# Reshaping a nanobody against a Halobaculum protein

The target is a halobacterial output domain-containing protein from Halobaculum.

Target sequence: MSDGETGDDERGDELSGWSLPPSALVVDRVAAAEGTEPVDLRARLYDVVDPEALDRIVERGAPELTVEFRFNGYRVTVDGDGTVLASDAARE

Starting nanobody, numbered sequentially along the chain: QVQLQESGGGLVQAGGSLRLSCAASGSTSGILFTGWYRQAPGKLRELVAAINTYGVVIYADSVKGRFTISRDNAKNTVYLQMNSLKAEDTAVYYCNAIARESGDYYDYWGQGTQVTVSS

Predicted complex (target, then binder):
């Protein structure tokens, strides 16, 4: 989604719920929070978690799970439906 | 090639606490996540918590805030501190490790330890 094209809001027509796997969405959200491209992030996701292992655990789990970790200075939260939040981890 | 040994299960009253341990041995360098699944009679095995070597944690929502997973890298051991236990936590708890070897992903399982929460 870093291609920058925002279409109209998708209304009622859900793509399979998510356009990216959890690991890719993490990178996208942190890069957006930094105001940079994914390739320009100081740390790669692989440096803190194997992306395929993360995706397998989230997808294997029911929607009632939560992943939380630090990545590129952000506290990242992933829930079981693939919703990803990134917040500044300065308070840590 | 990974062996997992659980300990710490038992019988406890509701509201009580237990701490489970999972010691990993063998070819442990490929381990990506270690954690706990549980299986109650008649139910599917479900994730409880997992942690990787960098401290990334995952919790089932039903245990979040009550259970804490942690690791001791020097001992290759993962702990599950279980507080405020409820009858619904009664299950066999299995240690699991997800490892990558030669490009493939493998699950390793311990033998299971019974946790029984009485009213």
């Amino acid at each position: 989604m870093s291609d920058g094209e925002t279409g109209d809001d998708e209304r009622g027509d859900e793509l399979s719920g998510w356009s990216l796997p959890p690991s890719a969405l993490v990178v996208d959200r942190v890069a957006a929070a930094e105001g940079t491209e994914p390739v320009d992030l100081r740390a790669r996701l692989y440096d803190v978690v194997d992306p395929e292992a993360l995706d397998r655990i989230v997808e294997r789990g029911a929607p009632e799970l939560t992943v939380e970790f630090r990545f590129n200075g952000y506290r990242v939260t992933v829930d079981g439906d693939g919703t990803v939040l990134a917040s500044d981890a300065a308070r840590e | 090639q990974v062996q997992l040994q659980e300990s710490g299960g038992g019988l406890v009253q509701a509201g009580g606490s237990l701490r489970l341990s999972c010691a990993a041995s063998g070819s442990t360098s490929g381990i990506l996540f270690t954690g706990w699944y549980r299986q109650a009679p008649g139910k599917l095995r479900e994730l409880v918590a997992a942690i990787n070597t960098y401290g990334v944690v995952i919790y089932a929502d039903s245990v979040k805030g009550r259970f804490t997973i942690s690791r001791d890298n020097a001992k290759n051991t993962v702990y599950l501190q279980m507080n405020s236990l409820k009858a619904e936590d009664t299950a066999v708890y299995y240690c699991n490790a997800i490892a990558r070897e030669s490009g493939d992903y493998y699950d390793y399982w311990g033998q299971g330890t019974q946790v029984t929460v009485s009213s």

Every structure here is computed rather than measured, as is every verdict on whether a change strengthens, weakens or maintains binding.

## Round 1: p.Phe33Lys + p.Tyr59Leu

The starting nanobody is our first reference, the design to beat. Its Phe33, in CDR1, rests against target Val49, Ala53 and Ile57, while its Tyr59, in CDR2, forms a backbone hydrogen bond with target Thr66.

With both replaced, the nanobody is far less likely to bind, by the model, and no reliable complex emerges. Putting a charged lysine on a hydrophobic patch is a plausible cause, though the two replacements cannot be judged separately.

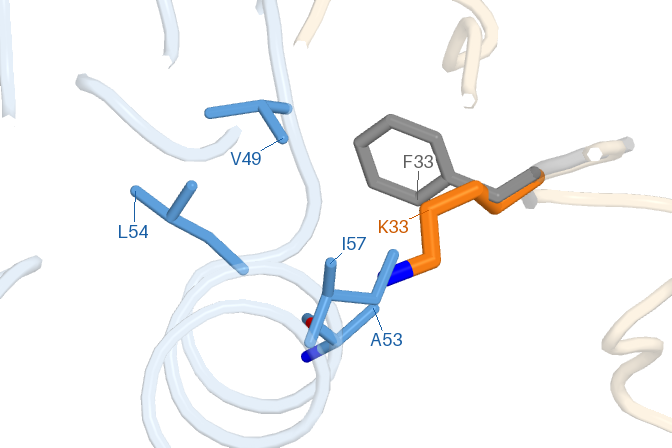
The p.Phe33Lys variant overlaid on the reference pose near target Val49, Ala53 and Ile57, with the old side chain gray, the new one orange and target residues blue. Here and below, any dashes link polar atoms that lie close in one sampled model; a bond that most other predictions lack is treated as absent in the text.

## Round 2: p.Ile58Tyr

Binder Ile58, in CDR2, nestles against target Ile57 and Val67, which belong to a helix and a strand respectively.

Predicted affinity decreases sharply, and the model cannot place the nanobody with confidence. The space between helix and strand probably suits a compact aliphatic group and has no room for a tyrosine ring.

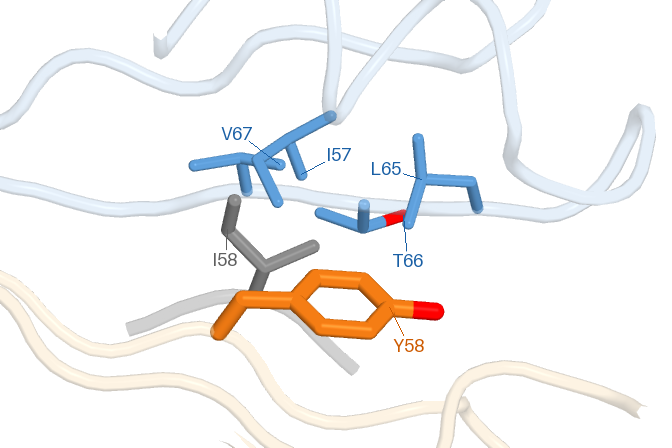
The p.Ile58Tyr replacement with target Ile57, Leu65, Thr66 and Val67.

## Round 3: p.Val57Leu + p.Ile98Leu

The binder's Val57, in CDR2, pairs its backbone with that of target Glu68. Its Ile98, in CDR3, touches target Ile57.

This variant is predicted to bind more tightly and becomes the reference. Binder Leu57 keeps the backbone bond, Leu98 reaches target Ala53 as well as Ile57, and binder Asn96 gains a hydrogen bond to target Arg60. Leucine branches farther from the backbone than isoleucine, which may fit the helix surface better, but either replacement could be responsible.

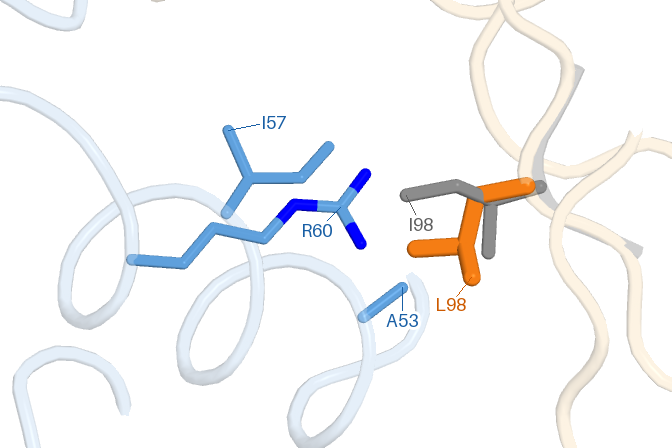
The p.Ile98Leu replacement with target Ala53, Ile57 and Arg60.

## Round 4: p.Asn52Lys

In CDR2, binder Asn52 makes a hydrogen bond to the backbone of target Val48.

Lysine is expected to hurt badly, leaving no trustworthy binding pose. A short, neutral amide can meet a backbone group at close range. The longer, charged lysine probably overshoots and ends up among hydrophobic side chains.

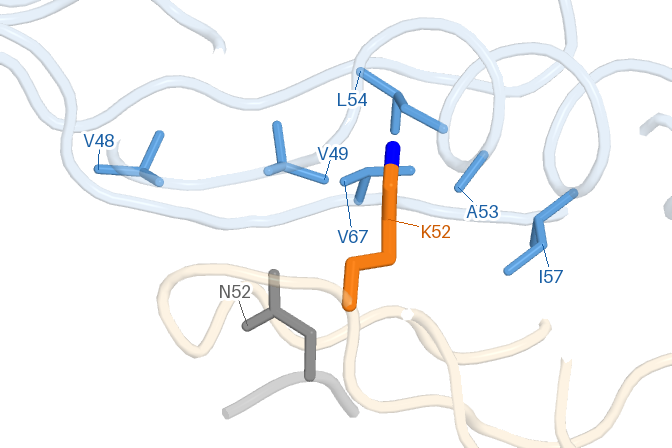
The p.Asn52Lys variant overlaid on the reference pose near target Val48, Val49, Leu54 and Val67.

## Round 5: p.Tyr54Gly

Binder Tyr54, also in CDR2, leans on target Val48. Glycine removes that side chain entirely.

Predicted affinity increases substantially, and this design takes over as the reference. Gly54 only grazes Val48. Elsewhere, the binder's framework residues Tyr37 and Leu47 now pack against target Arg60 and Gly61 respectively, while the hydrogen bond from Asn96 to Arg60 disappears. Removing the ring, or giving the loop glycine's backbone freedom, may let the whole nanobody settle into a better position.

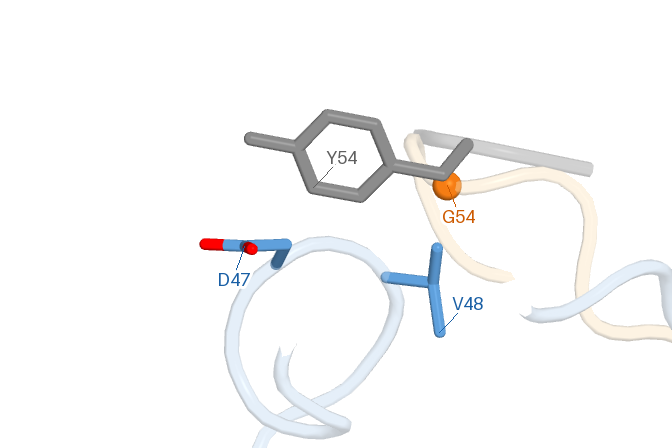
The p.Tyr54Gly replacement with target Asp47 and Val48.

## Round 6: p.Ile58Gln + p.Asn96Tyr

Binder Ile58 still sits against target Ile57 and Val67. Binder Asn96, at the start of CDR3, now only brushes target Arg60.

The pair is predicted to bind much more weakly, with no convincing complex. Glutamine's polar amide would be poorly satisfied between two hydrophobic residues, and a tyrosine could crowd Arg60. Either or both may be at fault.

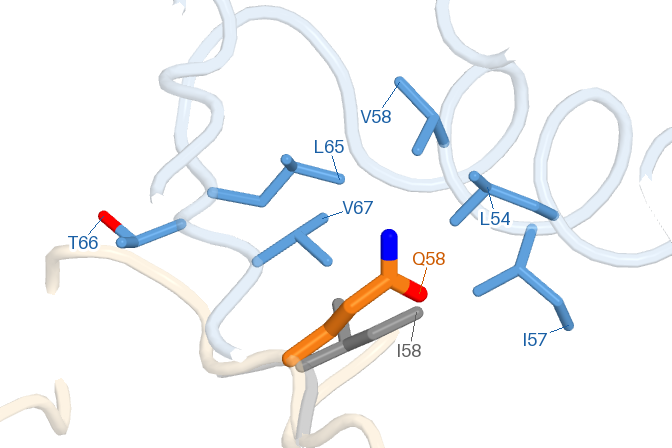
The p.Ile58Gln variant overlaid on the reference pose near target Leu54, Ile57, Leu65 and Val67.

## Round 7: p.Leu57Tyr

Binder Leu57, introduced in round 3, meets target Glu68 through a backbone hydrogen bond.

With tyrosine there, predicted affinity is about the same, so leucine stays. The bond to Glu68 persists. Because it uses main-chain atoms, the side chain can apparently grow without disturbing it.

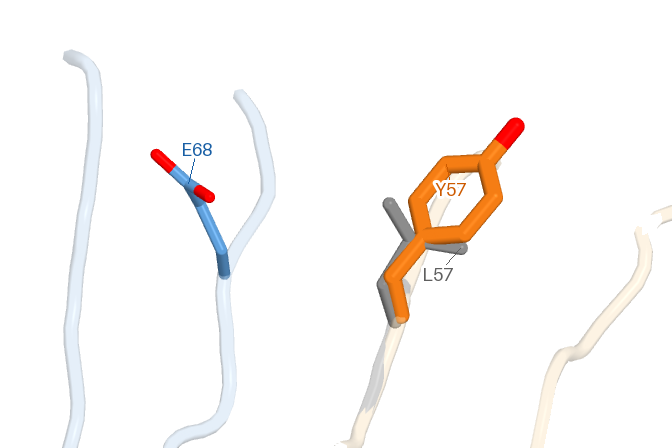
The p.Leu57Tyr replacement with target Glu68.

## Round 8: p.Tyr59Pro + p.Asp107Gly

Binder Tyr59 pairs its backbone with target Thr66, and binder Asp107, in CDR3, forms a salt bridge with target Arg60.

By the model, this variant is much less likely to bind, and its position on the target is uncertain. Proline lacks a backbone NH and tends to disrupt strand pairing, while glycine has no charge to offer Arg60. Both are reasonable explanations, and this round cannot distinguish them.

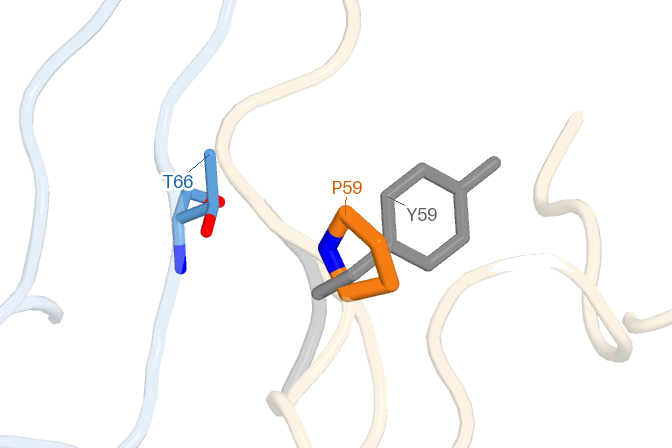
The p.Tyr59Pro variant overlaid on the reference pose near target Thr66.

## Round 9: p.Arg100Ile

In the reference, the binder's CDR3 residue Arg100 forms a salt bridge with target Asp50.

Swapping it for isoleucine makes little difference to predicted binding, and the reference stands. Ile100 has only marginal contact with Asp50, so the bridge seems dispensable. Salt bridges exposed to water often add little, which may be the case here.

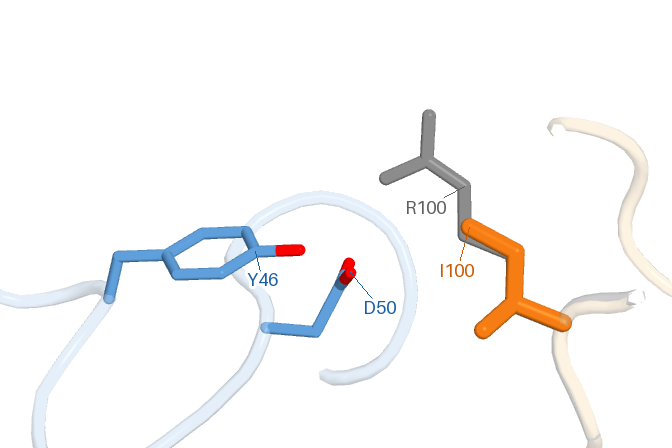
The p.Arg100Ile replacement with target Tyr46 and Asp50.

## Round 10: p.Leu57Thr

Binder Leu57, with its backbone bond to target Glu68, is now exchanged for a smaller, polar residue.

Predicted affinity decreases, and leucine is retained. Thr57 keeps the backbone bond, and binder Ile58 even gains contact with target Leu65, so the contacts do not explain the drop. Since tyrosine is tolerated, the position may prefer a larger side chain.

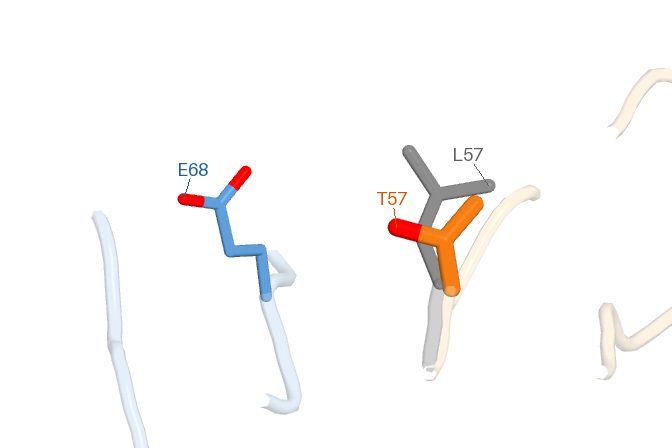
The p.Leu57Thr replacement with target Glu68.

## Round 11: p.Phe33Arg + p.Tyr105Asn

Binder Phe33 covers target Val49, Ala53 and Ile57. In CDR3, binder Tyr105 hydrogen-bonds to target Asp50 and lies against Asp50, Glu52 and Arg56.

Together the replacements are expected to hurt severely, and the model finds no dependable pose. Arginine brings charge to a nonpolar patch, and asparagine is too small to cover what the tyrosine does. Losing both rings probably strips much of the packing from the target helix, though the share of each is unknown.

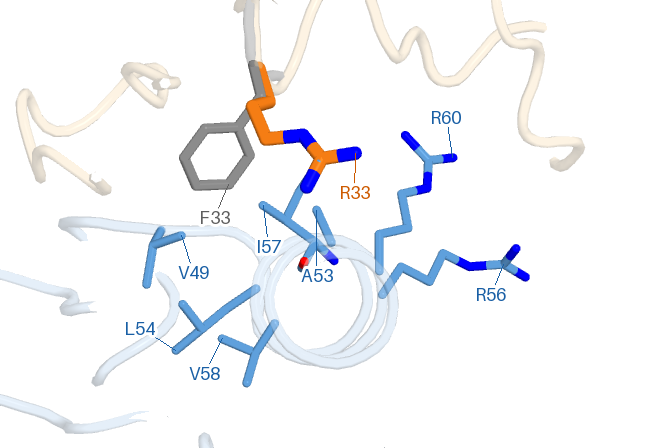
The p.Phe33Arg variant overlaid on the reference pose near target Val49, Ala53, Ile57 and Arg60.

## Round 12: p.Phe33Tyr + p.Val56Thr

Binder Phe33 and the CDR2 residue Val56 both touch target Val49, and Val56 also contacts target Phe69. Each replacement introduces a hydroxyl group while roughly preserving shape.

The variant is predicted to bind far more weakly, and no well-supported complex is found. A hydroxyl buried without a hydrogen-bond partner is costly, and that could apply at either site.

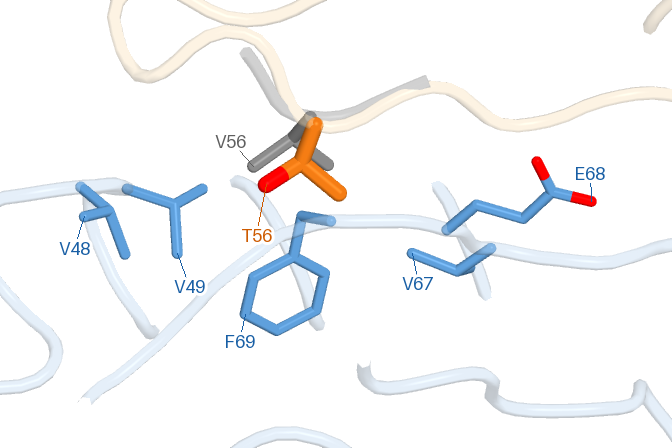
The p.Val56Thr variant overlaid on the reference pose near target Val48, Val49, Val67 and Phe69.

## Round 13: p.Asp107Lys

This replacement reverses the charge of binder Asp107, the salt-bridge partner of target Arg60.

Predicted affinity decreases steeply, and the pose becomes unreliable. Lysine presumably turns an attraction into a repulsion. The result fits round 8, although it does not show how much a neutral residue alone would cost.

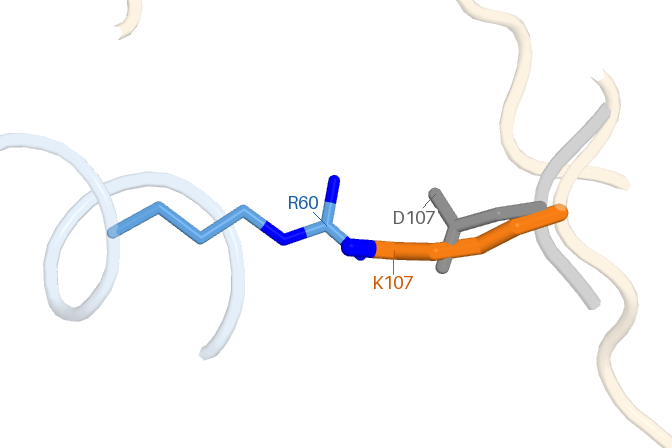
The p.Asp107Lys variant overlaid on the reference pose near target Arg60.

## Round 14: p.Gly55Asn

Binder Gly55, in CDR2, lies at the edge of the interface, just skimming target Glu68 and Phe69.

The nanobody is about as likely to bind as before, by the model, and glycine is kept. Asn55 stays equally peripheral. Asparagine can adopt many of the turn conformations that glycine favors, which may explain the tolerance.

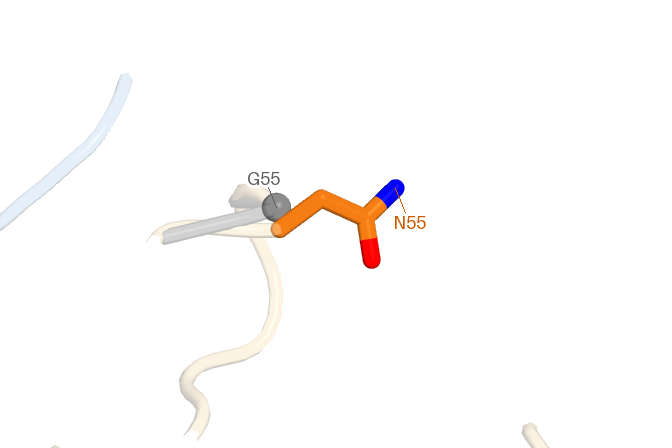
The p.Gly55Asn replacement, with no target residue near enough to be drawn.

## Round 15: p.Tyr105Phe

Binder Tyr105 contacts target Asp50, Glu52 and Arg56, with a hydrogen bond to Asp50. Phenylalanine keeps the ring and drops the hydroxyl.

Predicted affinity holds roughly steady, leaving the reference in place. Phe105 loses the hydrogen bond and rests on target Glu52, Ala53 and Arg56, while binder Arg100 gains a salt bridge to Glu52. The ring may matter more than its hydroxyl, or the new contacts may offset the loss.

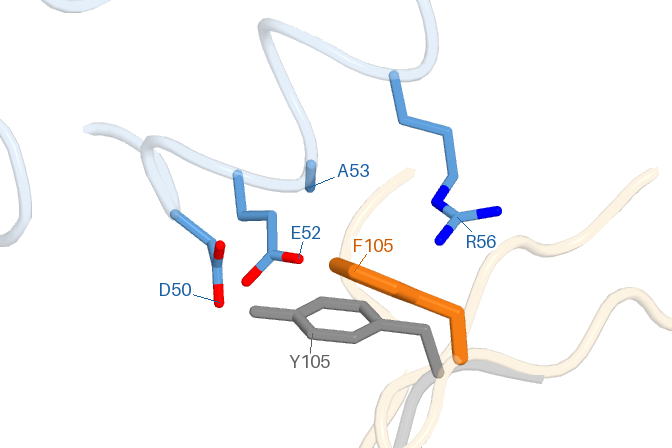
The p.Tyr105Phe replacement with target Asp50, Glu52, Ala53 and Arg56.

## Round 16: p.Val56Phe

Binder Val56 fits against target Val49 and Phe69. Phenylalanine is also hydrophobic, but considerably larger.

This design is predicted to bind more weakly and is set aside. Phe56 adds target Val48 to its contacts, but neighboring binder Leu57 loses its backbone bond with target Glu68. The ring probably wedges the paired strands apart, at a cost that the extra packing does not repay.

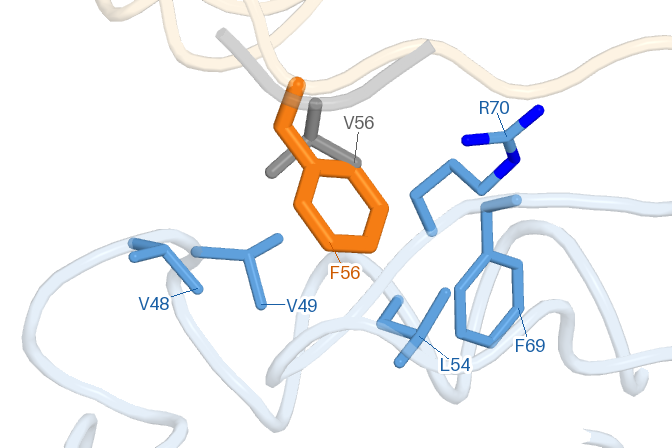
The p.Val56Phe replacement, with the old binder overlaid on the new pose, near target Val48, Val49 and Phe69.

## Round 17: p.Ile58Val

Binder Ile58 packs against target Ile57 and Val67. Valine has the same branching at the beta carbon and is one methyl group smaller.

Predicted affinity increases, making this the new reference. Binder Val58 touches the same target residues, so the contacts alone do not account for the gain. A tight site relieved by a smaller side chain would fit both this result and the poor showing of tyrosine in round 2.

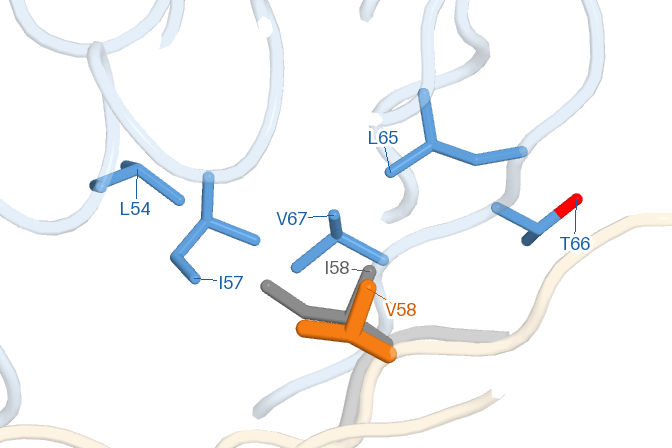
The p.Ile58Val replacement with target Leu54, Ile57, Leu65 and Val67.

## The resulting design

The best design carries p.Tyr54Gly + p.Val57Leu + p.Ile58Val + p.Ile98Leu. It is predicted to bind far more tightly than the starting nanobody, and its interface is modelled with confidence.

Final sequence: QVQLQESGGGLVQAGGSLRLSCAASGSTSGILFTGWYRQAPGKLRELVAAINTGGVLVYADSVKGRFTISRDNAKNTVYLQMNSLKAEDTAVYYCNALARESGDYYDYWGQGTQVTVSS

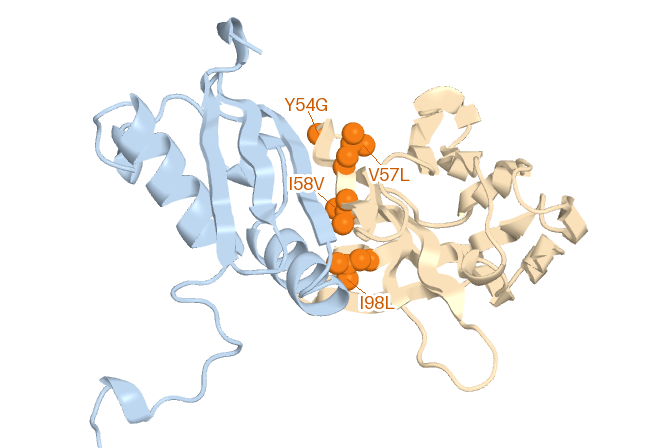
The whole final complex, with the target pale blue, the binder pale orange and the side chains that differ from the start as orange spheres.

## What this target wants from a binder

The predictions favor well-fitted hydrophobic side chains over target Val49, Ala53, Ile57, Val67 and Phe69. On the binder, that means Phe33, Leu98 and compact valines at 56 and 58. Aromatic rings at 56 or 58 are expected to hurt. Polar or charged residues at 33, 56 and 58 also look risky, although apart from Tyr58 they appear only in paired replacements.

They also favor intact backbone pairing from binder Leu57, Tyr59 and Asp61 to target Glu68, Thr66 and Glu64 respectively. Leucine or tyrosine suits binder position 57 better than threonine, and proline is best kept out of this stretch. Nearby, glycine is strongly preferred to tyrosine at binder position 54, while 55 accepts glycine or asparagine.

Among the polar contacts, the model favors keeping binder Asn52 against the backbone of target Val48, and binder Asp107 opposite target Arg60, which binder Tyr37 also engages. Lysine should be avoided at both 52 and 107. Around target Asp50 the predictions are more forgiving: binder Arg100 can give up its salt bridge, and either tyrosine or phenylalanine serves at binder position 105.